# Tuning an antibody against a helix-turn-helix protein

The surface this antibody covers is a compact patch: the end of one helix, a short loop and the start of the next helix. It belongs to an HTH IS408-type domain-containing protein from Bacillota, and the sequence used here may be just one domain of it.

Target: MTKYREILRLHSLGFTQRNIMQSCGVAQKTVVRVLRRANELTITWPLDETITDAVLEGMMFPKADKDISTKRKPDFVYIHKELLKK

Starting antibody Fv: VH: QVQLKESGPDLVQPSQTLSLTCTVSGFSHTKYLDHWVRQPPGKGLEWVGTLFLQDFTVYNSALKSRLSISRDTSKNQVFLKLSSLETEDTAMYYCTRSEVHYGDVRGLEYWGQGTSVTVSS VL: DIQMTQTTSSLSASLGDRVTFSCRASQDISDDLNWYQQKPDGTVKLLIFYASKLHSGVPSRFSGSGSGTDYSLTIANLEQEDFATYFCQQIFSVLLTFGSGTKLEIK

Folding the sequences together gives this model.
């Protein structure tokens, strides 16, 4: 499982993408992809402890099938709003 | 014009604590890292430590146990405290600042003129 | 810690010369290599970042090159103001390290 929380935490401290990739053991393109996606969803550190790496993966990179109706897609607007609540 | 200026005592005794202040003016970027760098007489530059965002710090391993770097953003000041001084801590001390650009830091972009500190009995 | 080696402690050159400074890292630093100039009065300026990019206001006679572990700074057509000490620095690690410096002196 990608260390989404740690990527976001280190970025919030001002660490470079290279510092983050070394610390989290991921490719630079993964760090860029995660940070870009988090910015699109306004996901910022700090995060409540219930927002696990698994939750973040589902929010940022959903496994949506384009043939599946919208009724089967996660409500990313709702999930996003819950993350913004303090 | 961005200006960094170090201030503090020029002569201190062994075992005392060095306290330096870096005063920053003319800086408009909202995200930045602050660094301290020192240079013993006749020697090269040595990184002392970095103050990251949210006051997170990373220190030179050799100095970590004696070192504290902090800031007061309301006064635009950065501080260095180095305890249990030794004569080997004699050096020119510089404060420096880096801009942070979306997880990108180019280097030590802004430098003070330096302040000379002598540790001698 | 990543060690930065500048084997040459001093170089002598004349106005108008071309000089090259060398810097070696103890591991691959992926072009996260900076060059700084320290004038005799102690003032320090960033010259080159990311191995080859000129910092704002730096004359085009300065250039950086290299990759992996081996990096170089070149000054073409030396001017009086270029006689100074040059330090390389890696920013690949959060633990920053400088080379020992190479002093450029008038021949």
């Amino acid at each position: 499982m990608t260390k989404y929380r740690e990527i976001l935490r280190l970025h919030s401290l001002g660490f470079t993408q290279r510092n983050i990739m070394q610390s989290c053991g991921v490719a630079q393109k993964t760090v860029v992809r995660v940070l870009r996606r988090a910015n699109e969803l306004t996901i910022t550190w700090p995060l409540d402890e219930t927002i696990t790496d698994a939750v973040l993966e589902g929010m940022m990179f959903p496994k949506a099938d384009k043939d599946i109706s919208t009724k089967r897609k996660p409500d990313f607007v709702y999930i996003h709003k819950e993350l913004l609540k303090k | 014009q961005v200006q960094l200026k170090e201030s503090g005592p020029d002569l201190v005794q062994p075992s005392q604590t060095l306290s330096l202040t870096c005063t920053v003016s003319g800086f408009s970027h909202t995200k930045y890292l602050d660094h301290w760098v020192r240079q013993p007489p006749g020697k090269g530059l040595e990184w002392v430590g970095t103050l990251f965002l949210q006051d997170f710090t990373v220190y030179n391993s050799a100095l970590k146990s004696r070192l504290s770097i902090s800031r007061d953003t309301s006064k635009n000041q950065v501080f260095l405290k180095l305890s249990s001084l030794e004569t080997e801590d004699t050096a020119m001390y510089y404060c420096t600042r880096s801009e942070v650009h979306y997880g990108d830091v180019r280097g030590l972009e802004y430098w003070g003129q330096g302040t000379s500190v002598t540790v001698s009995s | 810690d990543i060690q930065m080696t500048q084997t040459t402690s001093s170089l002598s050159a004349s106005l108008g010369d071309r000089v090259t400074f060398s810097c070696r890292a103890s591991q691959d630093i992926s072009d996260d290599l900076n060059w700084y100039q320290q004038k005799p009065d102690g003032t320090v300026k960033l010259l080159i970042f990311y191995a080859s990019k000129l910092h704002s206001g730096v004359p085009s006679r300065f250039s950086g090159s290299g990759s992996g572990t081996d990096y170089s700074l070149t000054i073409a057509n030396l001017e009086q103001e270029d006689f100074a000490t040059y330090f390389c620095q890696q920013i690949f690690s959060v633990l920053l390290t400088f080379g020992s410096g190479t002093k450029l002196e008038i021949k």

The antibody's heavy and light chains are marked HC and LC, and numbering runs sequentially along each chain rather than following an antibody scheme. Every structure and binding verdict here is computed, not measured.

At the outset, HC CDR2 lies against target S12 through F15, HC CDR3 meets target T16 and Q17, and the LC covers target R18, N19 and Q22. Each variant is built on the current lead, the best design so far, and compared with it.

## HC F52N/L53Y

HC F52 rests against target L13, G14 and F15. Its neighbor HC L53 touches L13 and G14 and shares a backbone hydrogen bond with L13. After F52N/L53Y, does the antibody bind more or less avidly?

Prediction: Less avidly, it seems. The variant has no reliable pose on the target. A small polar asparagine may cover this greasy patch poorly, or the tyrosine may crowd it, but the two effects can't be separated. The starting design remains the current lead.

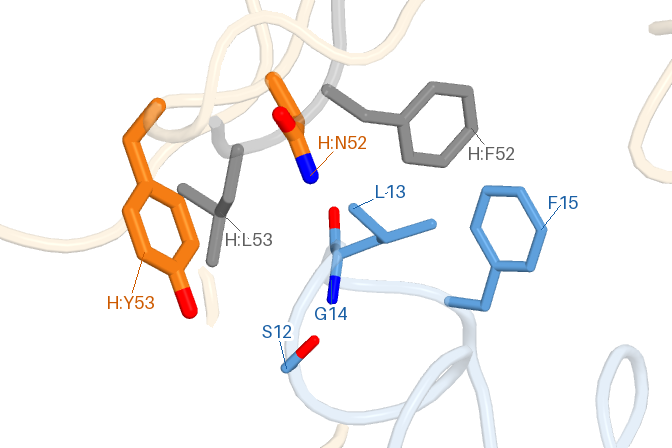
HC F52N/L53Y laid onto the earlier design's pose near target S12, L13, G14 and F15, with old side chains in gray, new ones in orange and target residues in blue. Dashes in these pictures mark polar contacts in a single prediction; the text goes by what most predictions agree on, which may be fewer bonds.

## HC F56M

The ring of HC F56, also in CDR2, leans on target L13 and F15. What's the call on F56M: keep, cut or indifferent?

Prediction: Cut; binding worsens. No convincing complex emerges. Methionine is still hydrophobic, so greasiness alone seems insufficient, and its flexible chain may be a poor substitute for a flat ring.

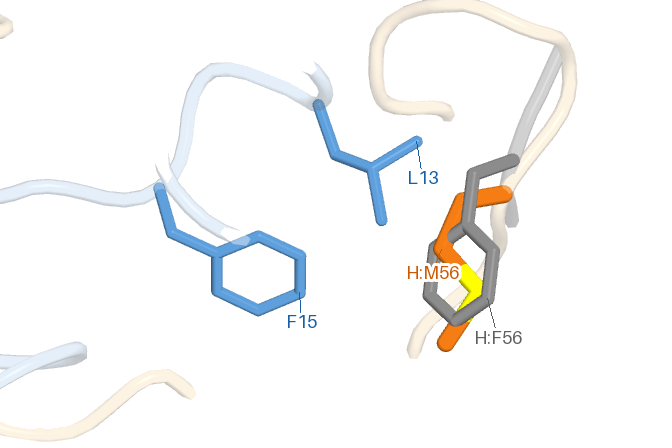
HC F56M beside target L13 and F15.

## HC L33I/Q54H

HC L33, in CDR1, only grazes target L13 and G14. HC Q54 hydrogen-bonds to target S12, backbone included, and rests on L13. Does L33I/Q54H hurt or help binding?

Prediction: It hurts, and the antibody's placement becomes uncertain. Histidine may lack the reach and flexibility to satisfy S12, though isoleucine could also disturb the neighboring loops. Neither mutation is carried forward.

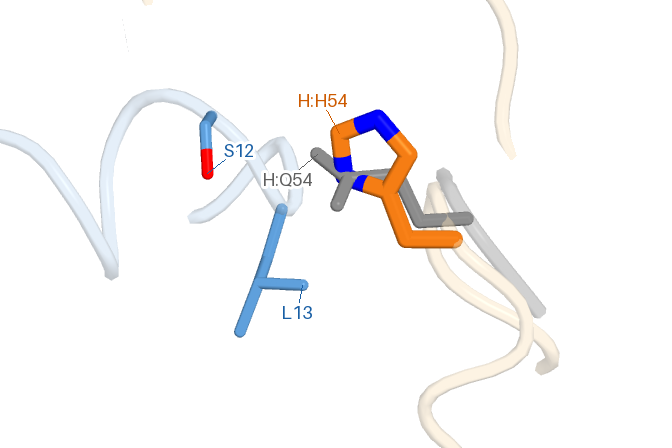
HC Q54H with target S12 and L13.

## HC L53G

HC L53 supplies a backbone hydrogen bond to target L13, along with packing against L13 and G14. What happens to affinity when L53G is introduced?

Prediction: Affinity falls. There is no dependable pose to inspect. Glycine could in principle make the same backbone bond, so the likely cost is lost side-chain packing or a floppier loop. Leucine stays.

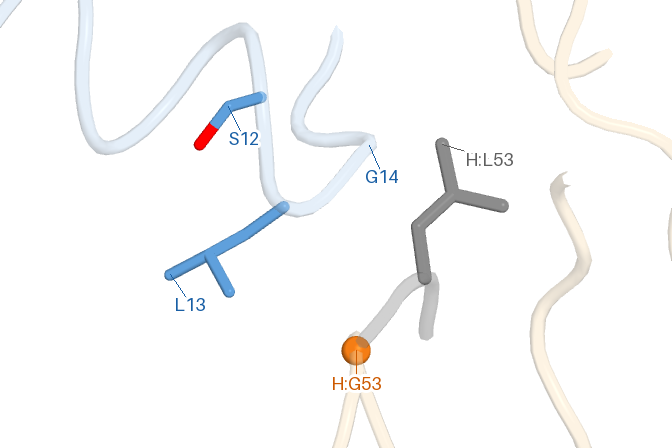
HC L53G next to target S12, L13 and G14.

## HC F56H

Back to HC F56, which sits against target L13 and F15. Does F56H make the antibody stickier?

Prediction: Yes, stickier. HC H56 keeps both contacts, and HC V58 now reaches target F15. Meanwhile LC S30 loses its backbone hydrogen bond to target R18, and LC D32 no longer packs against that arginine.

Set beside the methionine result, this suggests that position 56 suits a flat aromatic ring. The contacts don't make clear why histidine outdoes phenylalanine. This variant becomes the current lead.

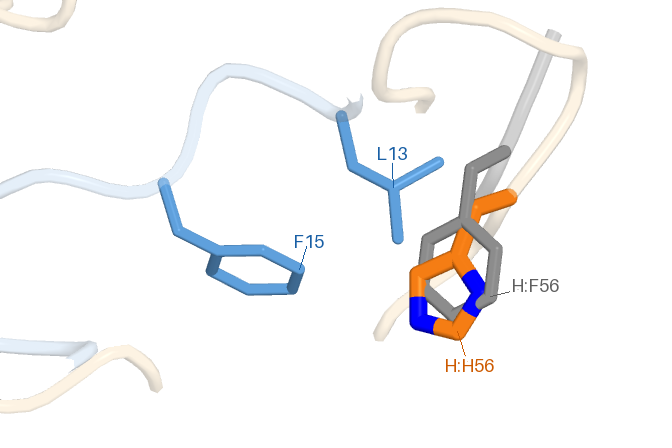
HC F56H beside target L13 and F15.

## HC Y102F with LC F92I

HC Y102, in CDR3, began with hydrogen bonds to the backbone of target L35 and R36, but in the current lead it just brushes target H11. LC F92, also in CDR3, lies on target R18 and Q22, with backbone hydrogen bonds to N19 and Q22. Does binding get worse or better with HC Y102F and LC F92I together?

Prediction: Better, most likely. HC F102 settles against H11. LC I92 keeps the packing on R18 and Q22 and the bond to N19, gives up the bond to Q22, and adds contact with target M21. Nearby, LC D32 and Y50 close in on R18, and LC I91 gains a backbone hydrogen bond to N19. HC V58 leaves target F15.

A snugger fit around the R18 helix is a plausible explanation, but neither mutation can take the credit alone. Both join the current lead.

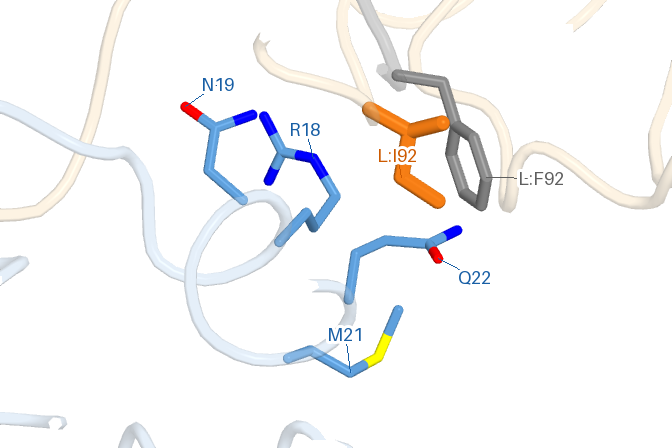
LC F92I among target R18, N19, M21 and Q22.

## LC V94F

LC V94, further along CDR3, nestles against target F15 and N19. After V94F, is binding more or less avid?

Prediction: Much less avid, it seems. The phenylalanine still touches F15 but loses N19. The site probably has room for a compact side chain, while a large ring can't sit against both residues. Valine stays.

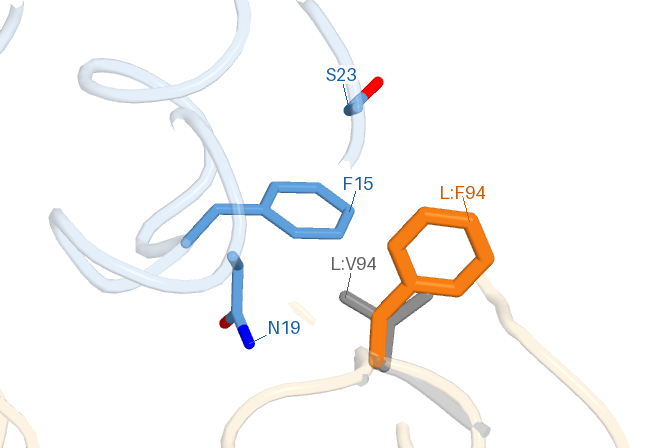
LC V94F near target F15, N19 and S23.

## HC L33F with LC V94N

HC L33 makes only glancing contact with target L13 and G14, while LC V94 bridges target F15 and N19. Is the pairing of HC L33F and LC V94N one to keep, cut or shrug at?

Prediction: Cut; binding worsens sharply. The model finds no trustworthy arrangement. Asparagine is close to valine in size but puts a polar amide against the F15 ring, and the added bulk at HC 33 could displace nearby loops. Either or both may be responsible.

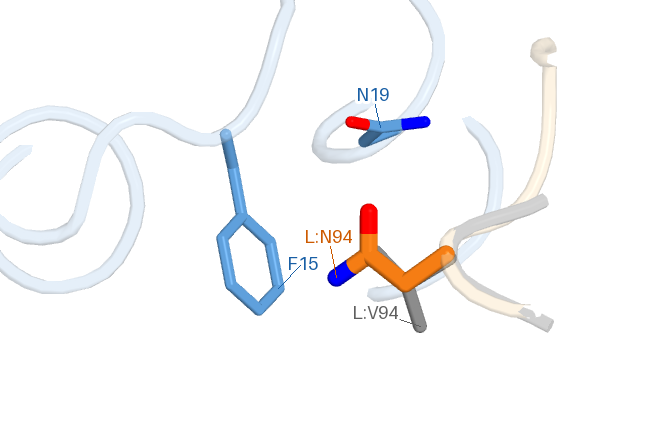
LC V94N laid onto the earlier design's pose, with target F15 and N19.

## LC I92Q

LC I92 lies across target R18, M21 and Q22, and its backbone hydrogen-bonds to N19. Does I92Q hurt or help?

Prediction: It hurts badly, leaving no well-defined pose. Although R18 and Q22 have polar tips, their carbon stems and M21 offer a nonpolar surface, which a flexible, polar glutamine probably covers poorly. The current lead keeps its isoleucine.

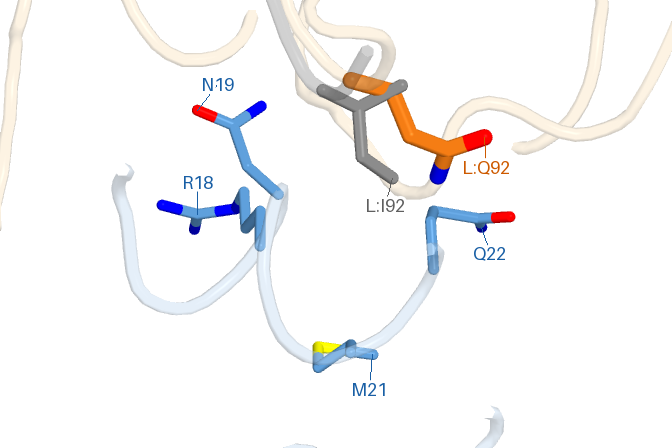
LC I92Q among target R18, N19, M21 and Q22.

## HC D104E

HC D104 sits in CDR3 and has no consistent contact with the target. What happens to affinity when D104E lengthens it by one carbon?

Prediction: Affinity rises. HC E104 makes only a faint contact with target T16, too little to explain the gain. The longer reach might place its negative charge more favorably near target R18, but no salt bridge between them appears. The mutation enters the current lead.

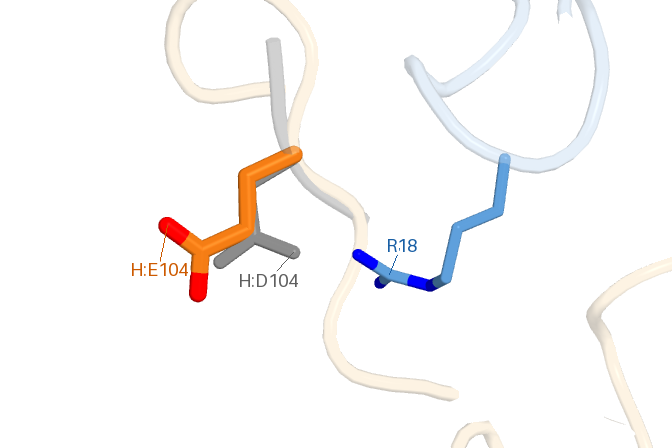
HC D104E with target R18.

## HC L53N with LC I91H

HC L53 touches target L13 and G14, with its backbone bonded to L13. LC I91 makes a backbone hydrogen bond to target N19. Does combining HC L53N and LC I91H make the antibody stickier?

Prediction: No, less sticky. Both backbone bonds survive, and HC N53 even adds hydrogen bonds to the backbone of target S12 and L13. It still touches L13 but no longer packs against G14. LC S30 regains its backbone bond to target R18, while LC D32 loses its salt bridge there.

Extra hydrogen bonds need not pay off, since polar groups must shed water to form them. The lost packing or salt bridge may matter more here, though the blame can't be pinned on one mutation. Both are dropped.

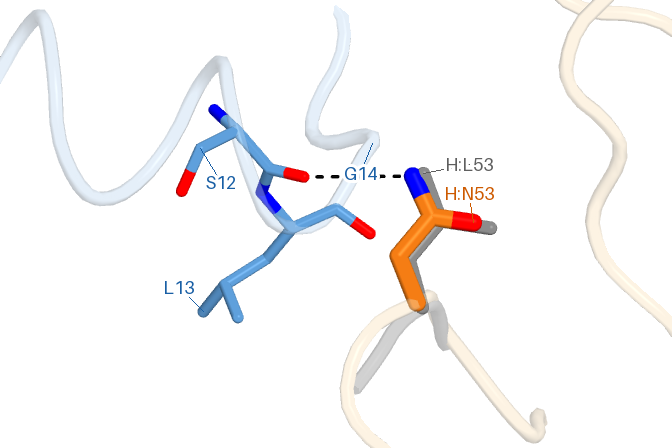
HC L53N next to target S12, L13 and G14.

## LC I92L

LC I92 covers target R18, M21 and Q22, and leucine has the same atoms with the branch moved one carbon outward. Does binding get worse or better with I92L?

Prediction: Much worse, most likely. LC L92 retains R18, Q22 and the backbone bond to target N19, but misses M21. Shape appears to count as well as hydrophobicity, although one lost contact may not account for so large a drop. Isoleucine stays.

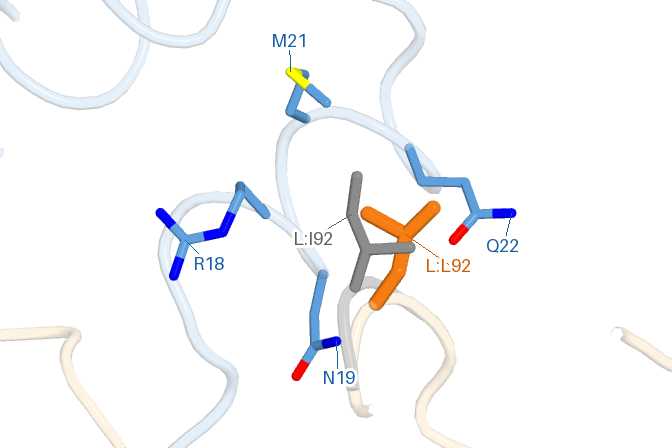
LC I92L among target R18, N19, M21 and Q22.

## LC I91G/I92F

LC I91 and I92 both hydrogen-bond to target N19 through their backbones, and I92 also rests on target R18, M21 and Q22. After I91G/I92F, does the antibody bind more or less avidly?

Prediction: Apparently neither; binding looks about the same. Both backbone bonds persist, and LC F92 now reaches M21, which it did not in the starting design. HC F102 picks up target L35 and LC S30 bonds to R18, while R18 loses the LC D32 salt bridge and its contact with LC Y50.

Glycine may give the ring room to settle, and the gains and losses may cancel. The result fits the idea that position 92 benefits from reaching M21. The current lead is unchanged.

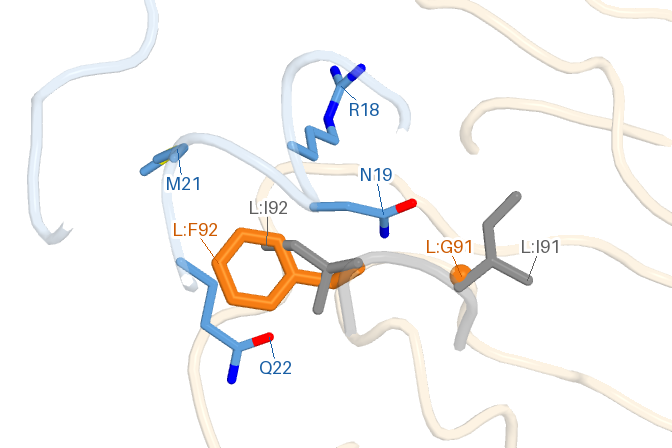
LC I91G/I92F with target R18, N19, M21 and Q22.

## HC L53D

HC L53 lies against target L13 and G14, tethered by its backbone bond to L13. What's the verdict on L53D: keep, cut or indifferent?

Prediction: Cut; binding worsens greatly. The antibody has no credible position on the target. Aspartate likely removes nonpolar packing while pressing a negative charge toward the backbone carbonyls at the helix end, which cannot compensate it.

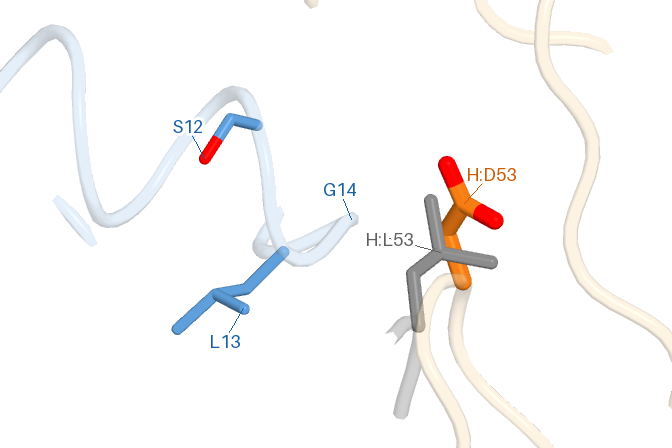
HC L53D next to target S12, L13 and G14.

## HC Q54R

HC Q54 hydrogen-bonds to target S12, including its backbone, and leans on L13. Does Q54R hurt or help?

Prediction: Neither. HC R54 reproduces the same contacts. Glutamine and arginine are both long, flexible hydrogen-bond donors, which may be what this position needs, and the added charge brings no evident benefit. Glutamine stays.

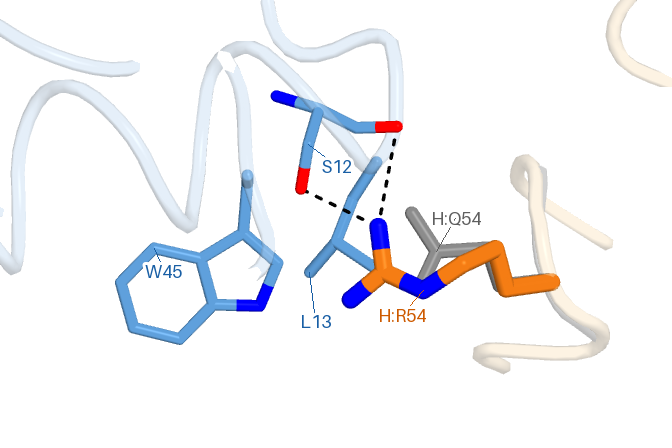
HC Q54R with target S12, L13 and W45.

## The resulting design

The best design overall carries HC F56H/Y102F/D104E and LC F92I. It is predicted to bind far better than the starting antibody, with a confidently modelled interface.

Final antibody Fv: VH: QVQLKESGPDLVQPSQTLSLTCTVSGFSHTKYLDHWVRQPPGKGLEWVGTLFLQDHTVYNSALKSRLSISRDTSKNQVFLKLSSLETEDTAMYYCTRSEVHFGEVRGLEYWGQGTSVTVSS VL: DIQMTQTTSSLSASLGDRVTFSCRASQDISDDLNWYQQKPDGTVKLLIFYASKLHSGVPSRFSGSGSGTDYSLTIANLEQEDFATYFCQQIISVLLTFGSGTKLEIK

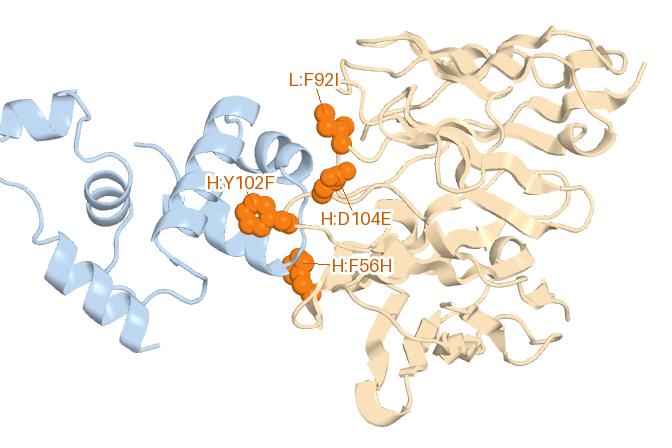
The whole final complex, with the target in pale blue, the antibody in pale orange and the side chains that differ from the start as orange spheres.

## What this target wants from a binder

Over target L13, G14 and F15, the predictions favor close packing from HC CDR2. That means keeping F52 and L53, with a flat ring at 56, where histidine does best. HC 54 suits a long hydrogen-bond donor aimed at target S12, either glutamine or arginine.

In HC CDR3, the favored design sets F102 against target H11 and N39, bonds the G103 backbone to target Q17 and rests V105 on target T16. Glutamate is preferred to aspartate at HC 104, for reasons that remain unclear.

On the next helix, the models favor backbone hydrogen bonds from LC 91 and 92 to target N19, and a hydrophobic side chain at 92 that reaches target M21. Isoleucine does this, as does phenylalanine alongside G91. A compact LC V94 spans target F15 and N19. LC D32 and Y50 flank target R18, although one variant gives up the D32 salt bridge and the Y50 contact with no net predicted cost.

The predictions argue against glycine or aspartate at HC 53, methionine at HC 56, glutamine or leucine at LC 92, and a bulky ring at LC 94. Changes at HC 33 and 52 appear only in pairs that fare worse, so the case against them is less certain.